# Side-chain replacements in a minibinder against a bacterial DUF4258 domain-containing protein

The target, a bacterial DUF4258 domain-containing protein: MNYELTVHAQESLNKRRNIRLEWLERVLERPQLIEADALDAELEHRLGKIDEFEGWVLRVIVNPHVEPVRVITVFFDRAMRGKL

The starting design, a minibinder of 94 residues: MSRRARRDLRELRQLARYLLRFVAQFEANPEEASDDMLDVSGLMVAELGEILRERLGRENGRTVREVQAMVARGERPTPRQLREAYDEIARARQ

Computed backbone of the complex, before any changes:
């Protein structure tokens, strides 16, 4: 899948280093759950459990309506732990 | 207004909305705020502050500057600091 990172998303991944790019790409391509963004109709959240990282749930916020798909931010969501 | 300036404003607005959402979430459910979400929020504050100062000529408030310094040192802001920084950013955008 073709995708692009915002400046924020790129800097966040570079500085935090807790998220491997292959995990981001996995969730972008094969999300276990997709949620509409509550406040921005252009955005959605793609979620997937990362077994390699203690089963934590990775949440990827994207605009799927542009080409390439634009990743706004990404983080591990503690509230979702154990729910996927 | 230039193409770059229009993109910067759209990204500023979007990033500020996410910061507010995260801040509201931390206030409503503080025990569910992950370290990763706090770190991301600090980076959002730092970037919003830079955009406001460098692109829009707006001075950063005390708490925005404190969070920027913390992020530069690899430190994690608290939810209270993030709320205060957000409020400074929101006022500076008016």
């Amino acid at each position: 899948m073709n995708y692009e990172l915002t400046v924020h998303a790129q800097e966040s991944l570079n500085k935090r280093r807790n998220i491997r790019l292959e995990w981001l790409e996995r969730v972008l391509e094969r999300p276990q759950l997709i949620e509409a963004d509550a406040l921005d109709a252009e955005l959605e959240h793609r979620l997937g459990k990362i077994d390699e990282f203690e089963g934590w749930v990775l949440r990827v916020i994207v605009n799927p309506h542009v080409e390439p798909v634009r990743v706004i931010t990404v983080f591990f969501d503690r509230a979702m732990r154990g729910k996927l | 207004m230039s193409r770059r300036a229009r993109r910067d404003l759209r990204e500023l607005r979007q990033l500020a909305r996410y910061l507010l959402r995260f801040v509201a979430q931390f206030e409503a459910n503080p025990e569910e705020a992950s370290d990763d979400m706090l770190d991301v929020s600090g980076l959002m504050v730092a970037e919003l502050g830079e955009i406001l100062r460098e692109r829009l000529g707006r001075e950063n408030g005390r708490t925005v500057r404190e969070v920027q310094a913390m992020v530069a040192r690899g430190e994690r802001p608290t939810p209270r600091q993030l709320r205060e920084a957000y409020d400074e950013i929101a006022r500076a955008r008016q």

The site spans strands, helices and loops of the target. The binder's first helix sets Tyr18 against target Leu43 and Ile61, while its Arg17 and Arg21 form salt bridges with target Asp40 and Asp37, respectively. A binder loop passes target Arg78 and Ala79, and the second helix lies along target His8, Ser12, Arg16 and Phe75.

Every structure and outcome here is computed, and none has been measured. Each variant is made from the running best, initially the starting design, and compared with it.

## R21Q

R21Q, in the first helix, is predicted to be tolerated, with no real change in rank. Binder Arg21 pairs with target Asp37, hydrogen-bonds to His45 and rests on Leu39, whereas glutamine only grazes Leu39. These polar links apparently contribute little overall. The starting design remains the running best.

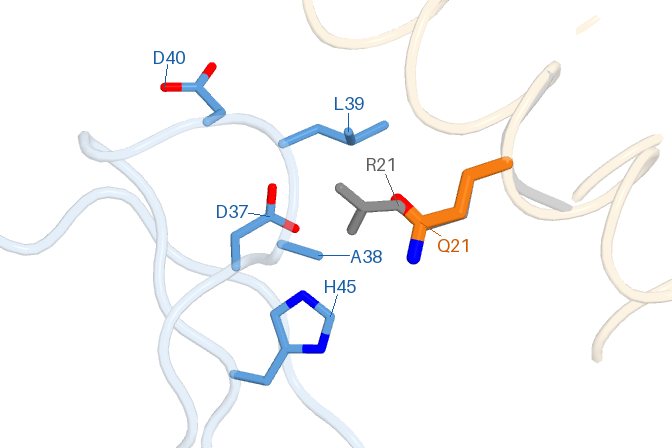
R21Q near target Asp37, Leu39 and His45, with the old side chain in gray, the new one in orange and target residues in blue. In every panel, a dashed line is a polar contact in that particular model; the text follows the consensus of the predictions, so the two can differ.

## S34R

The loop replacement S34R underperforms in silico and is dropped. Binder Ser34 hydrogen-bonds to the backbone of target Phe76 and lies against Arg78. The variant cannot be placed reliably, so the cause is uncertain, but a long, positive side chain may fit poorly beside another arginine.

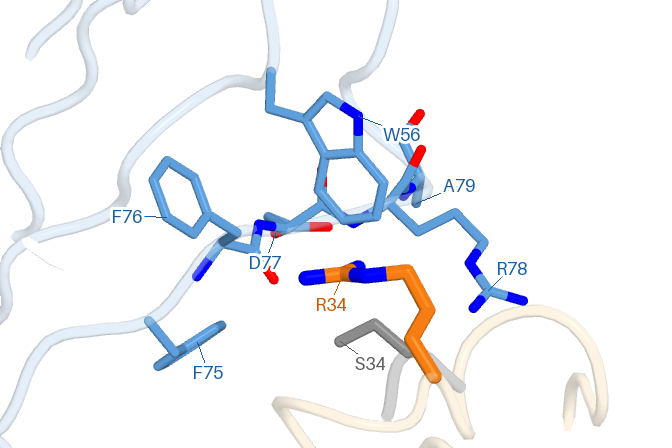
S34R laid onto the earlier design's pose, with target Trp56, Phe76 and Arg78.

## Y18I

Y18I, in the first helix, comes out far ahead in the prediction and becomes the running best. Binder Tyr18 hydrogen-bonds to target Asp37 and touches Leu43 and Ile61. Isoleucine gives up the hydrogen bond, keeps both nonpolar contacts and also reaches target Ile72 and Thr73. A compact, branched side chain probably seats better against these strands.

Nearby, binder Arg10 and Arg13 gain salt bridges to target Glu42, and binder Gln14 hydrogen-bonds to it, while binder Arg21 loses its links to target Asp37 and His45. One replacement can thus rearrange contacts over several helical turns.

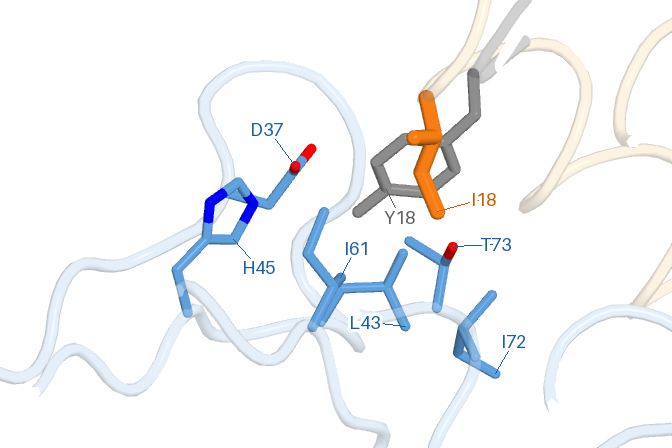
Y18I among target Asp37, Leu43, Ile61, Ile72 and Thr73.

## L43K

With L43K in the second helix, the design ranks far lower. Binder Leu43 nestles against target Ser12 and Arg16, and the lysine variant has no dependable placement. A likely explanation is that it trades a nonpolar contact for a positive charge near target Lys15 and Arg16. Leucine stays.

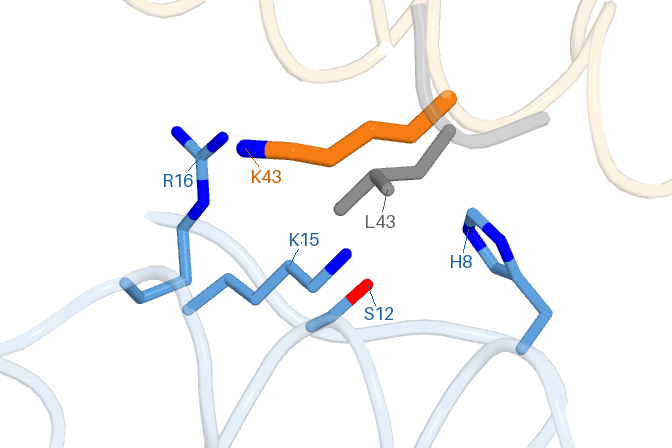
L43K beside target His8, Ser12, Lys15 and Arg16.

## E31N

E31N leaves the ranking essentially unchanged and is not carried forward. Binder Glu31, in the loop, only brushes target Arg78, and asparagine does the same. The negative charge seems dispensable here, at least when another polar residue takes its place.

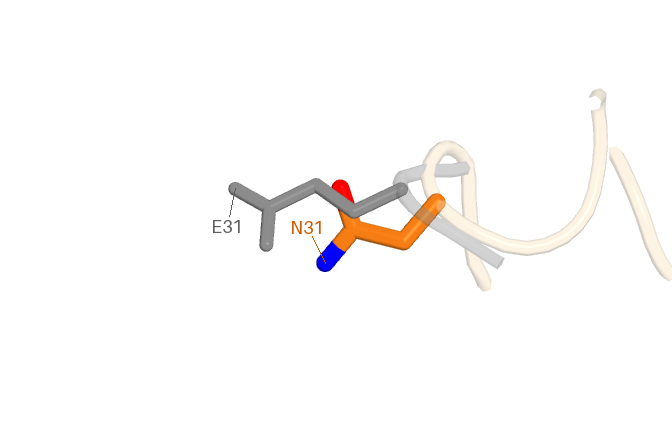
E31N, with no target residue close enough to be drawn.

## F22A

F22A outperforms the running best in silico and is kept alongside Y18I. Binder Phe22, in the first helix, leans on target Phe75, while alanine makes no lasting contact with the target. Losing a contact does not explain the gain. The ring may hinder how the helices settle, but that is conjecture.

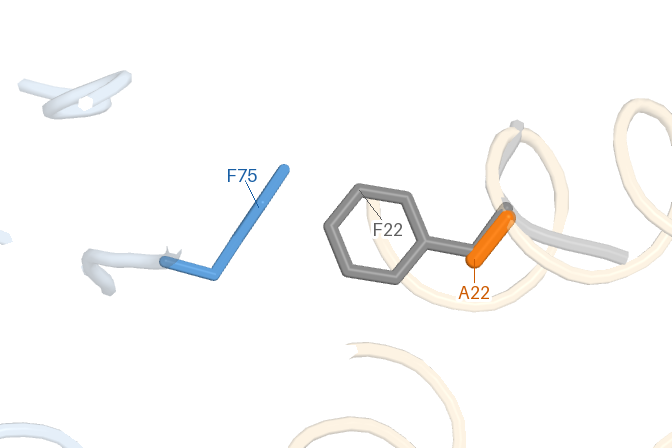
F22A next to target Phe75.

## I18F

I18F is predicted to be severely damaging, so isoleucine stays. Phenylalanine still meets target Leu43, Ile61 and Ile72 but misses Thr73. Along the same helix, binder Arg7 loses its salt bridge to target Glu4, and binder Arg13 loses those to target Asp40 and Glu42. Since tyrosine also ranks far below isoleucine, an aromatic ring appears to be an awkward shape here, even when it is wholly nonpolar.

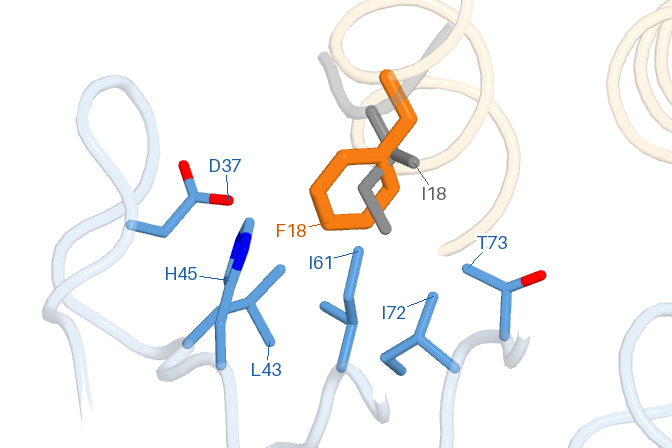
I18F among target Leu43, Ile61, Ile72 and Thr73.

## E31L

The E31L variant falls far behind in the prediction and is discarded. In the running best, binder Glu31 hydrogen-bonds through its backbone to target Arg78; with leucine, no trustworthy arrangement of the complex emerges. Leucine has the same backbone groups, so that contact does not explain the result. Given that asparagine is tolerated in an earlier design, this loop position may need polarity more than charge.

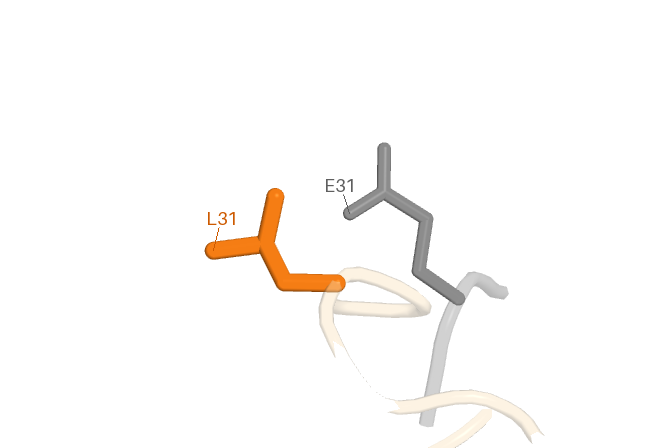
E31L laid onto the earlier design's pose, with no target residue near enough to be drawn.

## E47R

E47R, a charge reversal in the second helix, is predicted to be advantageous and joins Y18I and F22A in the running best. Both side chains lie against target Val7 and His8, so the differences appear elsewhere. Binder Glu11 exchanges a salt bridge with target Arg70 for a hydrogen bond to the backbone of target His8, and binder Asp36 gains packing against target Phe76. Binder Leu20 and Arg21 lose packing against target Leu39 and His45. The benefit may come from this resettling of the interface.

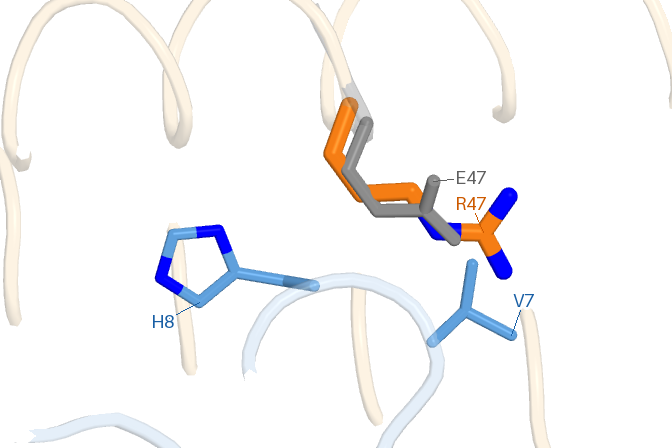
E47R beside target Val7 and His8.

## S34G

S34G ranks level with the running best, which keeps its serine. Binder Ser34 rests against target Arg78, which glycine hardly reaches, while binder Asp36 and Met37 pick up contacts with target Phe75 and Asp77. Taken with S34R, this suggests that the loop accepts losing a side chain more readily than gaining a large, positive one.

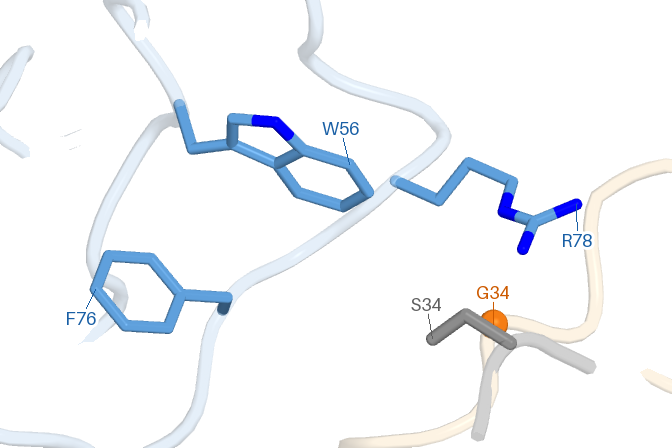
S34G with target Trp56, Phe76 and Arg78.

## R21P

R21P comes out neither ahead nor behind and is not adopted. Binder Arg21 now hydrogen-bonds to target His45 but also sits near the positive target Arg59; proline merely skims target Leu39. Proline usually strains a helix, yet no net penalty shows. Losing the hydrogen bond and relieving the repulsion may offset each other, and R21Q likewise suggests that little depends on this side chain.

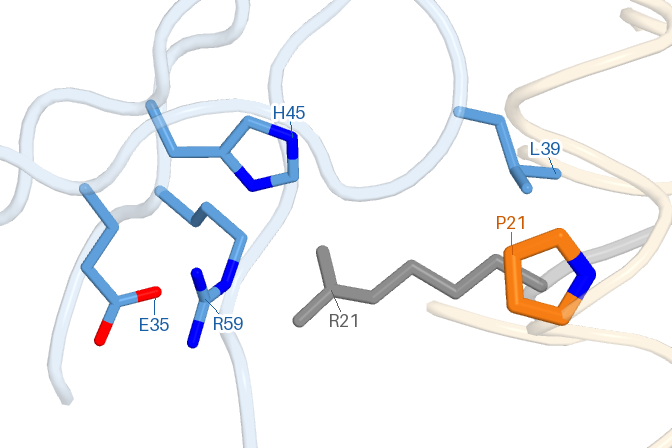
R21P near target Leu39, His45 and Arg59.

## R7A

Trimming a first-helix side chain with R7A makes no appreciable difference in silico. Binder Arg7 forms a salt bridge with target Glu4 while lying close to target Arg70, and alanine has no persistent contact. Attraction and repulsion disappear together, which may explain the even result. The running best keeps Arg7.

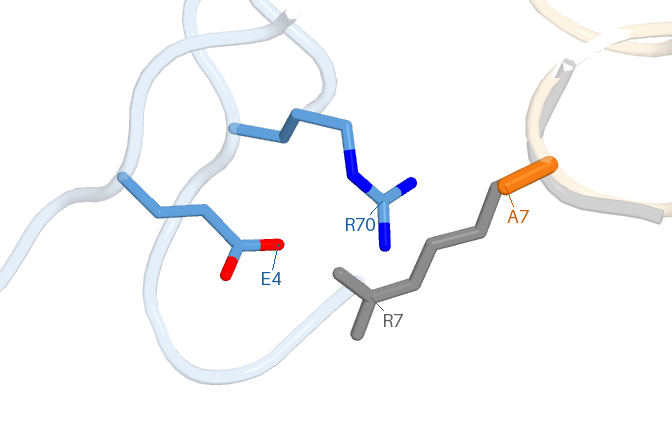
R7A with target Glu4 and Arg70.

## R10E

R10E, also in the first helix, ranks about the same and is not retained. Binder Arg10 pairs with target Glu42 and lies near the like-charged target Arg70. Glutamate reverses the relationship, pairing with Arg70 and lying near Glu42. Between opposite charges, either choice seems to bring a benefit and a cost.

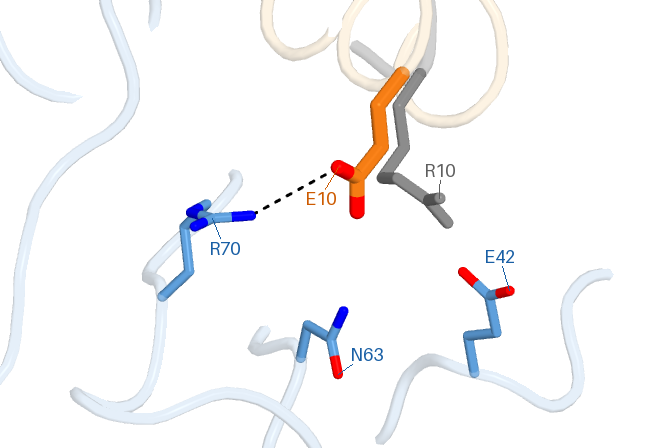
R10E with target Glu42, Asn63 and Arg70.

## I18D

I18D ranks far worse than the running best, and isoleucine stays. Binder Ile18 sits against target Ile61, Ile72 and Thr73, whereas the aspartate variant cannot be positioned with confidence. Burying a carboxylate on this largely nonpolar patch would strip away its water with little compensation, a plausible reason for the drop.

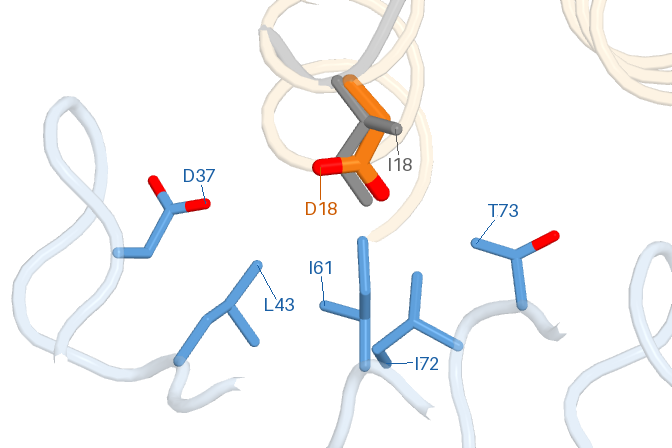
I18D laid onto the earlier design's pose, with target Leu43, Ile61, Ile72 and Thr73.

## R47M

R47M comes out behind in the prediction, so arginine is kept. Methionine still touches target Val7 and His8, but binder Glu11 loses its hydrogen bond to the backbone of target His8, and binder Asp36 its packing against target Phe76. Both contacts appear with arginine and are absent with glutamate or methionine, supporting the inference that its advantage is indirect.

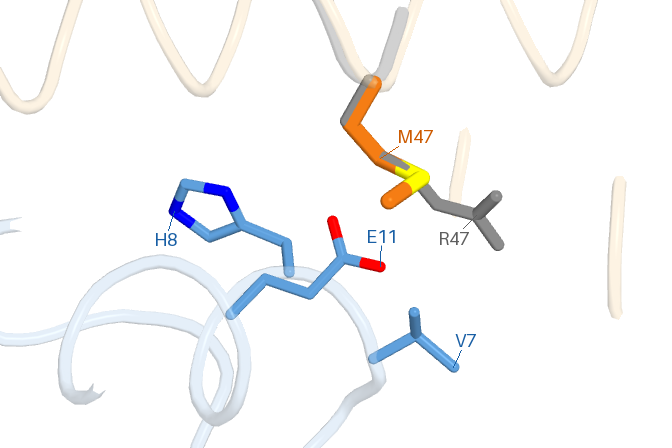
R47M beside target Val7, His8 and Glu11.

## D39S

D39S, in the second helix, is predicted to be tolerated, without any gain. Binder Asp39 makes only glancing contact with target Arg16, while serine rests against it. The acidic side chain appears to add little despite its positive neighbor, and the running best is unchanged.

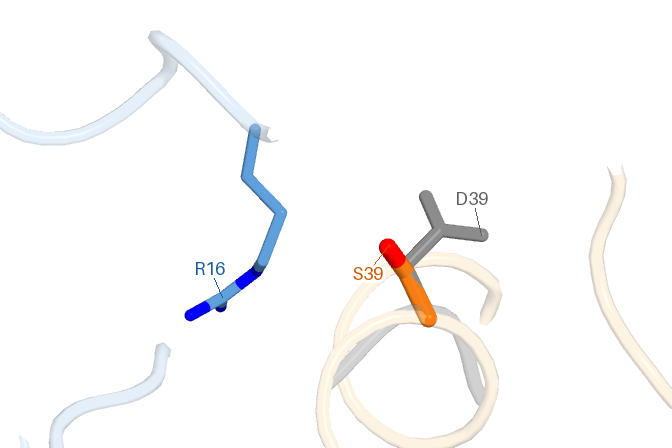
D39S next to target Arg16.

## The design with Y18I, F22A and E47R

The overall best carries these three replacements and ranks far higher than the starting design, with a confidently predicted interface.

Its sequence: MSRRARRDLRELRQLARILLRAVAQFEANPEEASDDMLDVSGLMVARLGEILRERLGRENGRTVREVQAMVARGERPTPRQLREAYDEIARARQ

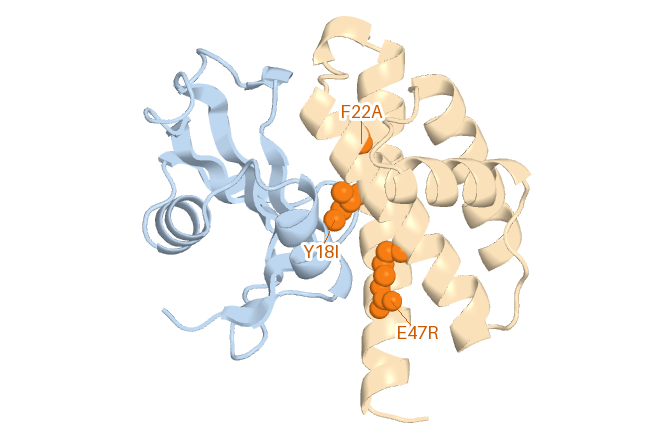
The whole final complex, with the target in pale blue, the binder in pale orange and the side chains that differ from the start as orange spheres.

## What this target wants from a binder

The predictions favor a compact, branched, nonpolar side chain at binder position 18, where isoleucine meets target Ile61, Ile72 and Thr73. On the second helix, they favor leucine over lysine at 43, against target Ser12 and Arg16, and arginine over glutamate or methionine at 47, against target Val7 and His8. At binder position 22, small alanine is preferred to phenylalanine.

The modelled interface also includes binder Asp36 linked to target Arg16, Asn18 and Phe76, binder Met37 and Val40 on target Phe75, and binder Leu15 and Met44 on target His8. Binder Arg13 and Arg17 pair with the target's acidic loop around Asp40. These positions are not varied, so their preferences remain untested. Binder positions 7, 10, 21 and 39 accept the replacements tried, a reminder that a visible salt bridge need not improve the ranking.

In the binder's loop, the predictions favor a polar residue at 31 and a small one at 34. The choices they count against are an aromatic ring or aspartate at 18, lysine at 43, leucine at 31 and, less strongly, arginine at 34.